# Nanobody design against a Pseudomonadota cyclase

Target cyclase: MTWRVDLIAQHIEVENRHLMNEMLATLADENPVRDEVAGRVYRGKDQVAARYAELWQAFPDFNVRPVRYTEQEGIVVMEAIYTGTHHGAYLGLPGSGKSFNVRLVNVFGFDDERIESETIYIDLAGQLRQLGITAIPRN

Starting nanobody (both chains numbered sequentially): QLQLVESGGGLVQAGGSMRLSCAASGTVILLEVGWHRQAPGKQRELVAKIRFFSTDYDDSVKGRFTISRDNTKNTVYLQMNSLKVEDTAVYYCAAVKIRNRDRPYWGQGTQVTVSS

The two are predicted to dock like this:
């Protein structure tokens, strides 16, 4: 196991435990999290923290389970199973009590010690279908 | 360079308790941190270590010593309970980075003396 994959595994474990300070400590200070499905970029620890606070309140059982890592030239691609139960506001909609189980792919970049970038691709169409969301409120 | 500063040592009676602190100049969750001790005339031995959420203890201290970490203060602690005269030693904090575990960093050590 390379140190990059080891760091990702630790990062995912603290995400699954909803440990904000520990999660942020694995990230570089200018860490962009690119949510390609939402078309959003979260730069720096304050914006990343706000993103995870929203996700964790929406899905108190938030969980990511890594299934495969592919590493080349200092980049790691993680394929994972992403699950949660919709108990709080998500995409402007109140909790539905429904659950999702979808795939995601994260592409990680690194500096000398920490995760420097993260690009997230999720099966949003699958997630929304499983949550019974047929329309997202505008703006 | 990563710097480690131990504190909290001193004299304590057998059966007593003491807490050692290891303040790090780096981010402690990115480190594997261990407490080692060296009694007079003996080799330095690992007592306890912490890496992320995993802890490990030498058999001689299990149930009596607890290693813990405060990530906001970048400090690792060793809580020592039910102390015995045999626990008398210089206690050292040591750390390795997850990227390069072959390069340990050491503190200066703190004396713990347990009197009968």
């Amino acid at each position: 196991m390379t140190w990059r994959v080891d760091l990702i595994a630790q990062h995912i474990e603290v995400e699954n435990r909803h440990l904000m300070n520990e999660m942020l400590a694995t990230l570089a200070d200018e860490n962009p999290v690119r949510d390609e499905v939402a078309g959003r970029v979260y730069r720096g620890k304050d914006q990343v923290a706000a993103r995870y606070a929203e996700l964790w309140q929406a899905f108190p059982d938030f969980n990511v389970r890594p299934v495969r890592y592919t590493e080349q030239e200092g980049i790691v691609v993680m394929e994972a199973i992403y699950t949660g139960t919709h108990h709080g506001a998500y995409l402007g909609l109140p909790g539905s009590g429904k659950s999702f189980n979808v795939r995601l792919v994260n592409v990680f970049g690194f500096d000398d010690e920490r995760i420097e970038s993260e690009t997230i691709y999720i099966d949003l169409a699958g997630q929304l279908r499983q949550l019974g969301i047929t329309a997202i409120p505008r703006n | 360079q990563l710097q480690l500063v131990e504190s909290g040592g001193g004299l304590v009676q057998a059966g007593g308790s003491m807490r050692l602190s290891c303040a790090a100049s780096g981010t402690v969750i990115l480190l594997e941190v261990g407490w080692h001790r060296q009694a007079p005339g003996k080799q330095r031995e690992l007592v306890a270590k912490i890496r992320f959420f995993s802890t490990d203890y030498d058999d001689s201290v299990k149930g009596r010593f607890t290693i813990s970490r405060d990530n906001t203060k970048n400090t690792v602690y060793l809580q020592m309970n039910s102390l015995k005269v045999e626990d008398t030693a210089v206690y050292y904090c040591a750390a390795v980075k997850i990227r390069n575990r072959d390069r340990p960093y050491w503190g200066q050590g703190t004396q713990v003396t347990v009197s009968s």

All structures and binding outcomes here are computed predictions, not measurements.

## CDR2 and the target's first helix

Problem: Where does the variant with binder Phe52 to Met stand against the starting design in predicted binding?

Solution: Behind it, so the start remains the incumbent, the best design so far. In CDR2, Phe52 rests against target Gln10 and Val14. Met keeps only Gln10, and binder Ile98 loses target Leu7. A flexible chain probably fills this space less well than a flat ring.

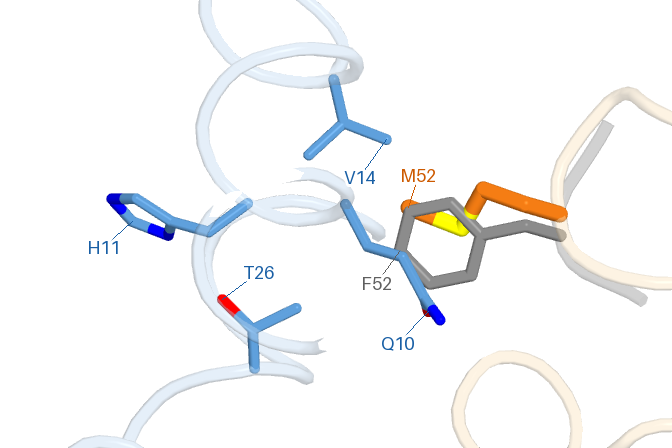
Phe52 to Met, with the old side chain gray, the new one orange, and target Gln10, His11, Val14 and Thr26 blue. Each close-up shows one of several predicted models, with close polar atoms joined by dashes; the description keeps to bonds found in a majority of the models.

Problem: After binder Arg51 to Trp, is the nanobody predicted to bind more or less avidly?

Solution: More avidly, and this variant becomes the incumbent. Arg51 in CDR2 forms a salt bridge with target Asp6, whereas Trp hydrogen-bonds to Asp6 and lies against both it and Gln10. Binder Phe52 also gains target Thr26, and binder Ile98 gains target Trp3. The broader packing seems to outweigh the lost charge pair.

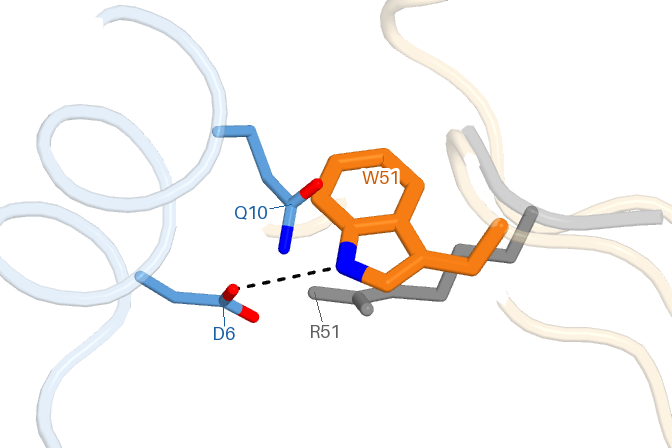
Arg51 to Trp beside target Asp6 and Gln10.

## The three loops across the site

Problem: Does predicted binding survive binder Ile29 to Glu intact?

Solution: No, it weakens sharply, and Ile stays. This CDR1 residue touches target Glu22 in the incumbent, but the variant cannot be placed reliably. Repulsion between neighboring carboxylates is a plausible cause.

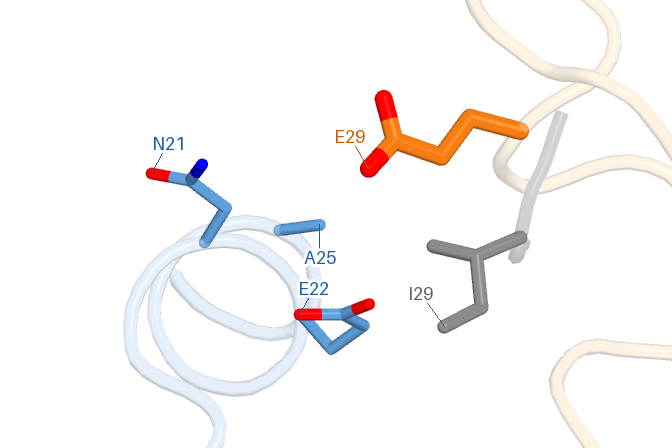
Ile29 to Glu near target Asn21, Glu22 and Ala25.

Problem: Would dropping the variant with binder Leu30 to Lys, Ile98 to Tyr and Arg99 to Lys mean missing a better predicted binder?

Solution: No, drop it; modelled binding declines steeply. In the incumbent, Leu30 of CDR1 meets target Arg114. In CDR3, Ile98 meets target Trp3 and Leu7, while Arg99 lies against target Trp3 and Asp112 and hydrogen-bonds to the latter's backbone. The variant has no dependable pose, and no single change can be blamed.

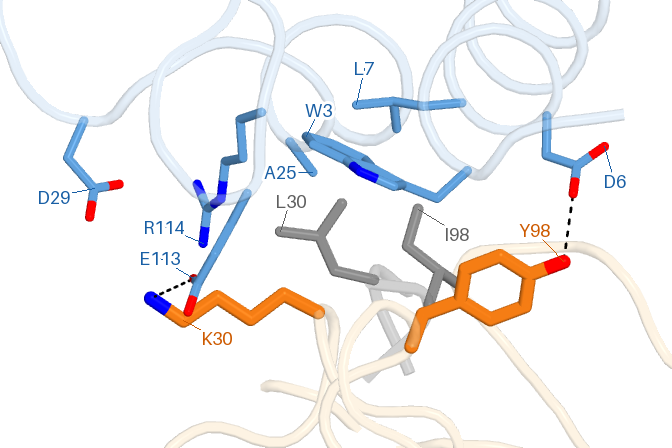
Leu30 to Lys and Ile98 to Tyr among target Trp3, Leu7, Glu113 and Arg114.

Problem: Does binder Trp51 to Asn undermine the incumbent's predicted binding?

Solution: Yes, severely, so Trp stays. Its packing against target Asp6 and Gln10 gives way to an uncertain placement. Asn can also donate a hydrogen bond, which suggests that Trp's large surface matters more than its bond to Asp6.

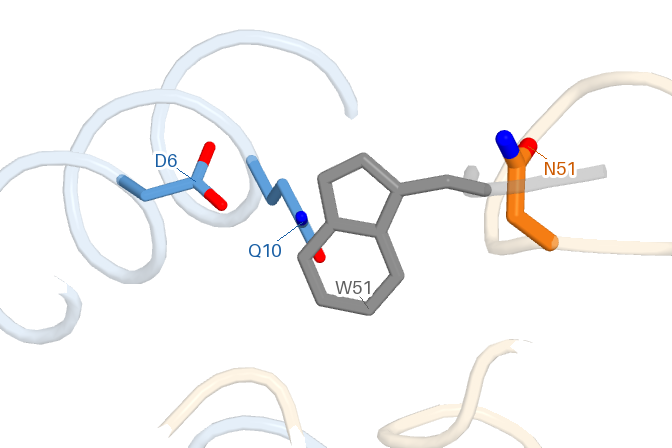
Trp51 to Asn beside target Asp6 and Gln10.

Problem: Would ordering the nanobody with Ile98 to Pro give a better predicted binder than the incumbent?

Solution: No, a worse one. Ile98 sits against target Trp3 and Leu7, while Pro only grazes Trp3. Binder Lys97 gains a salt bridge to target Glu113, but binder Trp51 loses its hydrogen bond to target Asp6. Proline's short, constrained ring probably covers this hydrophobic patch poorly.

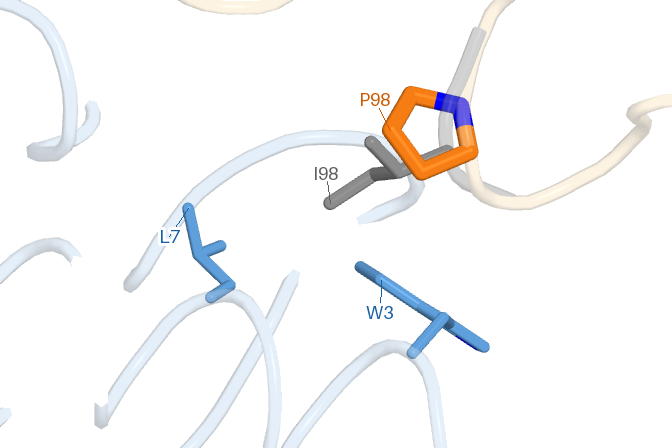
Ile98 to Pro next to target Trp3 and Leu7.

Problem: Where does binder Arg101 to Ser stand against the incumbent in modelled binding?

Solution: Far behind. Arg101 in CDR3 forms a salt bridge with target Asp6, and with Ser the complex becomes uncertain. Losing both reach and positive charge is the likely reason.

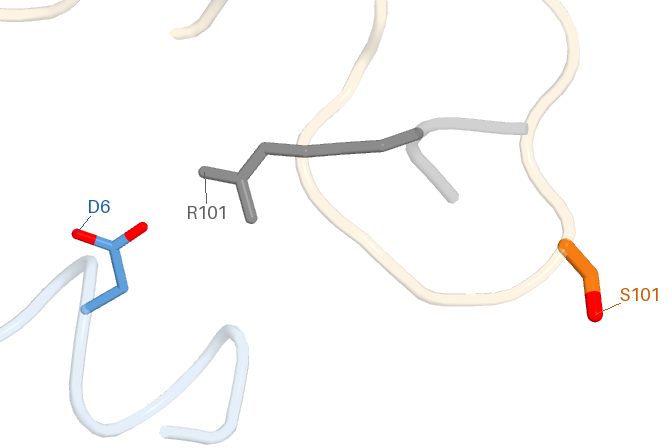
Arg101 to Ser, laid onto the earlier design's pose, near target Asp6.

## CDR1 and the target's Glu113–Arg114 loop

Problem: After binder Leu30 to Trp, is the nanobody expected to bind more or less avidly?

Solution: Much less avidly, so the incumbent holds. Leu30 leans on target Arg114, but no trustworthy arrangement emerges with Trp. The indole may be too bulky for the space beside this loop.

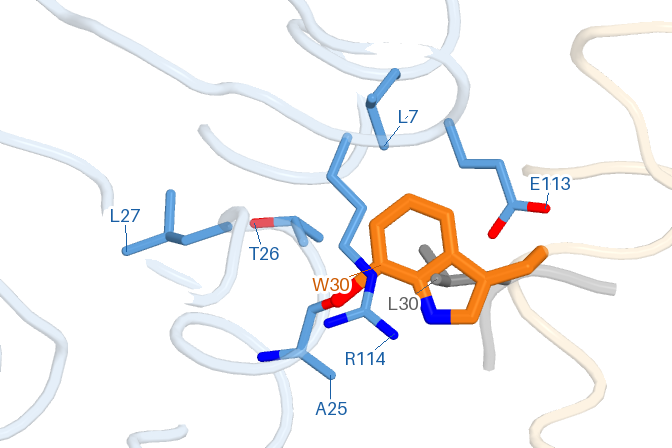
Leu30 to Trp among target Ala25, Thr26, Glu113 and Arg114.

Problem: Does computed binding survive binder Leu30 to Ser intact?

Solution: Yes, and it improves, so Ser30 joins Trp51 in the incumbent. Ser trades Leu's contact with target Arg114 for packing and a hydrogen bond with Glu113, and the nanobody shifts. Binder Trp51 gains target Trp3 and Leu7, and binder Phe52 also reaches Leu7.

The shift costs the hydrogen bonds from binder Thr27 to target Arg114 and from binder Trp51 to target Asp6, and binder Ile29 leaves target Glu22. A small polar residue apparently lets the CDR2 rings settle onto more hydrophobic surface.

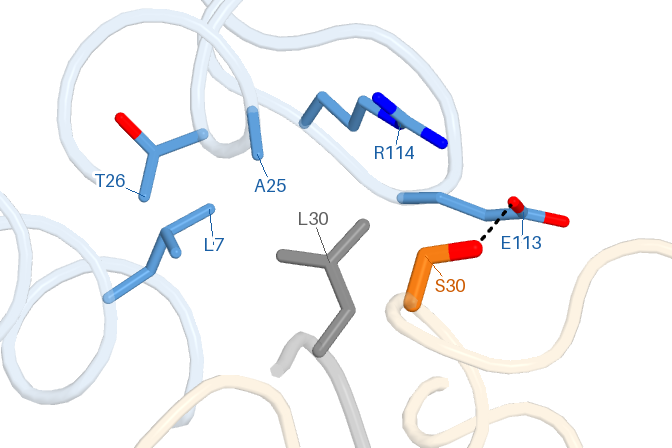
Leu30 to Ser among target Leu7, Thr26, Glu113 and Arg114.

## The CDR2 aromatics and their surroundings

Problem: Would dropping binder Phe53 to Ile mean missing a better predicted binder?

Solution: No, drop it; computed binding declines. Phe53 in CDR2 covers target Val14, Glu22 and Thr26. Ile keeps the backbone hydrogen bond to target Gln10 but exchanges Thr26 for Glu13. Binder Ile29 and Phe52 gain target Ala25, and binder Trp51 gains packing against Gln10, yet these additions seemingly cannot replace the ring.

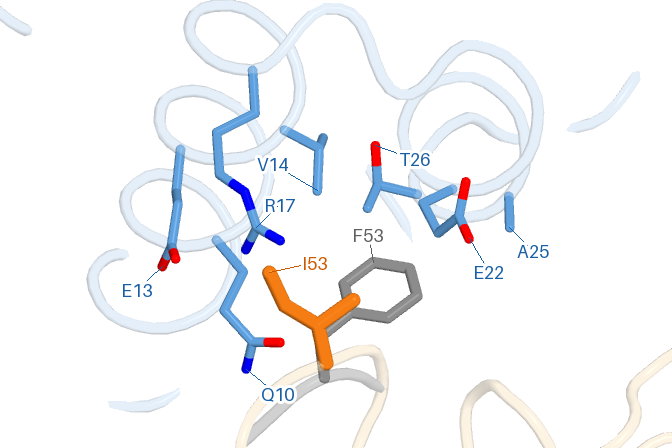
Phe53 to Ile among target Gln10, Glu13, Val14, Glu22 and Thr26.

Problem: Does binder Phe52 to Asn undermine the incumbent's modelled binding?

Solution: Yes, badly. Phe52 now nestles among target Leu7, Thr26 and Arg114, whereas the Asn variant finds no reliable placement. A small polar amide is presumably a poor substitute for that nonpolar packing.

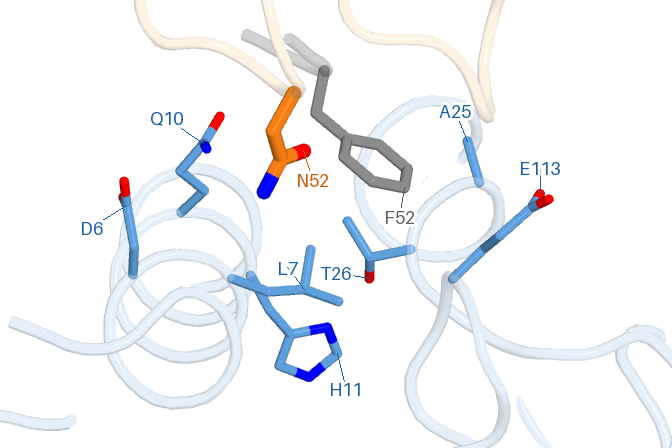
Phe52 to Asn, laid onto the earlier design's pose, near target Leu7, Gln10 and Thr26.

Problem: Would ordering the nanobody with Trp51 to His give a better predicted binder?

Solution: No, a much worse one. Trp51 spans target Trp3, Asp6 and Leu7 and has a backbone hydrogen bond to Gln10. With His, the binding geometry is uncertain. Its smaller, more polar ring probably cannot cover the same stretch of helix.

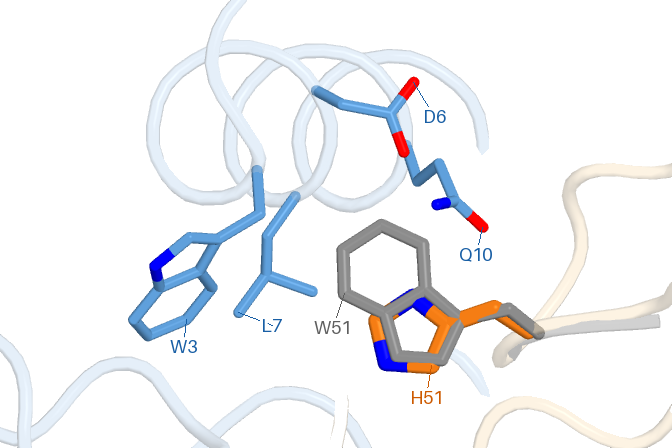
Trp51 to His beside target Trp3, Asp6, Leu7 and Gln10.

Problem: Where does binder Ser30 to Arg stand against the incumbent in predicted binding?

Solution: Behind it, so Ser stays. In place of Ser's hydrogen bond to target Glu113, Arg forms salt bridges with Glu113 and target Asp29. However, it also presses its positive charge close to target Arg114, and binder Phe53 loses target Val14. These costs appear to exceed the value of the new bridges.

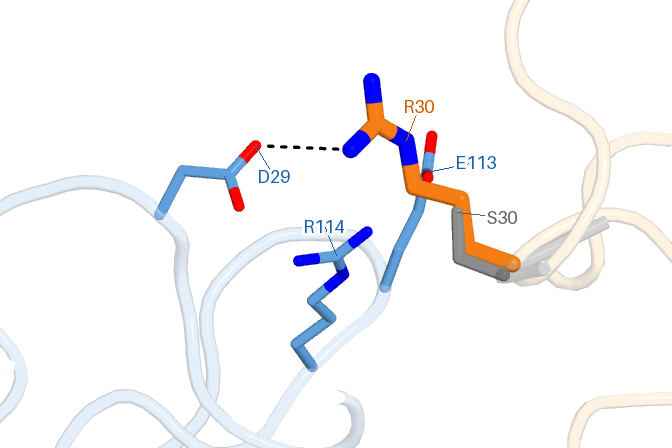
Ser30 to Arg near target Asp29, Glu113 and Arg114.

Problem: After binder Phe52 to Val, is the nanobody predicted to bind more or less avidly?

Solution: Far less avidly. Phe reaches target Leu7, Thr26 and Arg114, but Val yields no convincing complex. Hydrophobicity alone seems insufficient without the ring's length and shape.

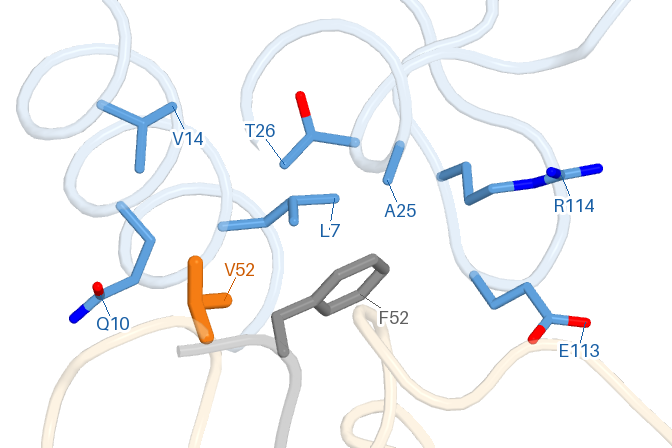
Phe52 to Val among target Leu7, Gln10, Thr26 and Arg114.

Problem: Does modelled binding survive binder Ile29 to Val, Trp51 to Met and Phe53 to Tyr together?

Solution: No, it weakens greatly, and none is kept. Ile29 only brushes target Ala25 and Arg114, whereas Trp51 covers target Trp3, Asp6 and Leu7, and Phe53 covers target Val14, Glu22 and Thr26. The variant's placement is unresolved. Disturbing both aromatics could explain the decline, but the effects cannot be separated.

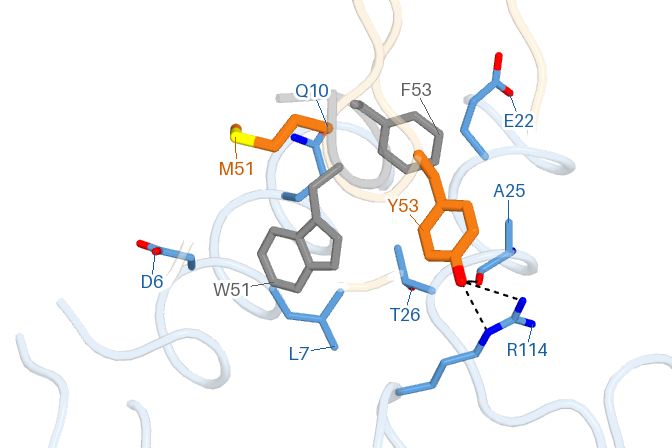
Phe53 to Tyr and Trp51 to Met near target Asp6, Leu7, Gln10, Glu22 and Thr26.

Problem: Would dropping the variant with binder Ile29 to Glu, Ser54 to Lys and Arg99 to Lys mean missing a better predicted binder?

Solution: Yes, keep it; it is expected to bind better, and all three changes enter the incumbent. Glu29 turns a glancing contact with target Arg114 into a salt bridge. Lys54 in CDR2 retains Ser's backbone hydrogen bond to target Gln10. Lys99 preserves the packing against target Trp3 and Asp112 and the salt bridge to Asp112, without Arg's close approach to the positive target Arg4.

Better charge matching may be responsible, though no change is isolated. Ile29 to Glu alone fares very poorly in the earlier pose, where that position faces target Glu22, so its effect may depend on the pose.

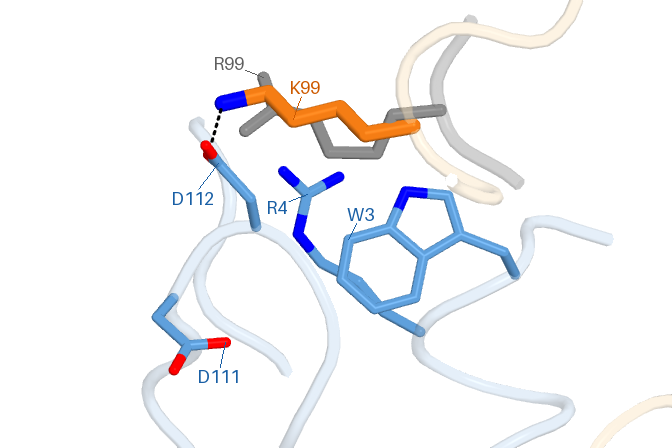
Arg99 to Lys beside target Trp3, Arg4, Asp111 and Asp112.

Problem: Does binder Phe52 to Tyr undermine the incumbent's predicted binding?

Solution: Yes, severely, and Phe stays. Tyr still touches target Leu7 and Thr26 and adds a hydrogen bond to the backbone of Glu113, but loses Arg114. The hydroxyl may be awkward to accommodate, although these contacts do not explain so large a decline.

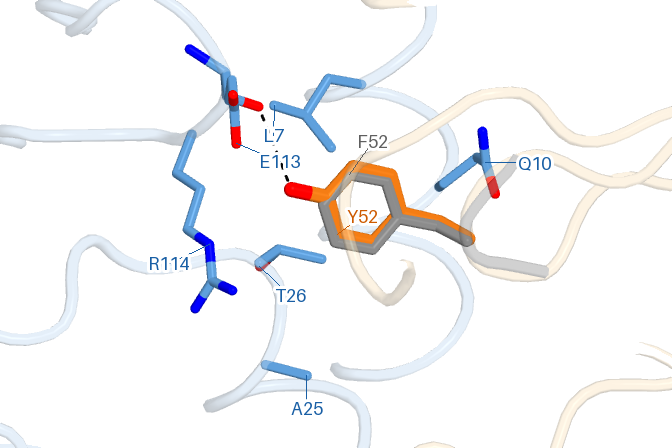
Phe52 to Tyr among target Leu7, Thr26, Glu113 and Arg114.

## The whole interface

The best design carries Ile29 to Glu, Leu30 to Ser, Arg51 to Trp, Ser54 to Lys and Arg99 to Lys. It is predicted to bind far better than the start, with moderate confidence in the modelled interface.

Its sequence: QLQLVESGGGLVQAGGSMRLSCAASGTVESLEVGWHRQAPGKQRELVAKIWFFKTDYDDSVKGRFTISRDNTKNTVYLQMNSLKVEDTAVYYCAAVKIKNRDRPYWGQGTQVTVSS

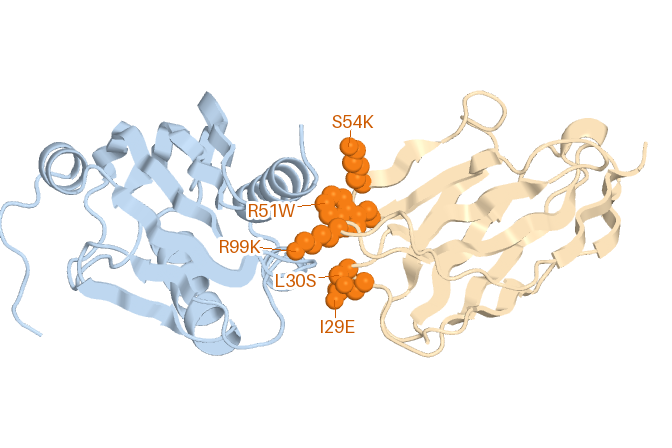
The final complex, with the target pale blue, the binder pale orange and side chains that differ from the start as orange spheres.

The predictions favor an aromatic CDR2 against the target's helices. Binder Trp51 covers target Trp3, Asp6 and Leu7, binder Phe52 fits among target Leu7, Thr26 and Arg114, and binder Phe53 covers target Val14, Glu22 and Thr26. Backbone hydrogen bonds tie this loop to target Gln10.

In CDR1, they favor a small polar Ser30 facing target Glu113, and in CDR3, a hydrophobic Ile98 against target Trp3. Binder Glu29 and Lys99 pair with target Arg114 and Asp112 respectively, but are supported only as a set with Lys54. Binder Arg101 is worth retaining, although its salt bridge to target Asp6 belongs to the earlier pose.

The predictions disfavor smaller replacements for the CDR2 aromatics, Tyr at binder position 52, bulky residues at 30, Pro at 98 and Ser at 101. They also suggest keeping like charges apart, and not giving up aromatic packing for an extra hydrogen bond or salt bridge.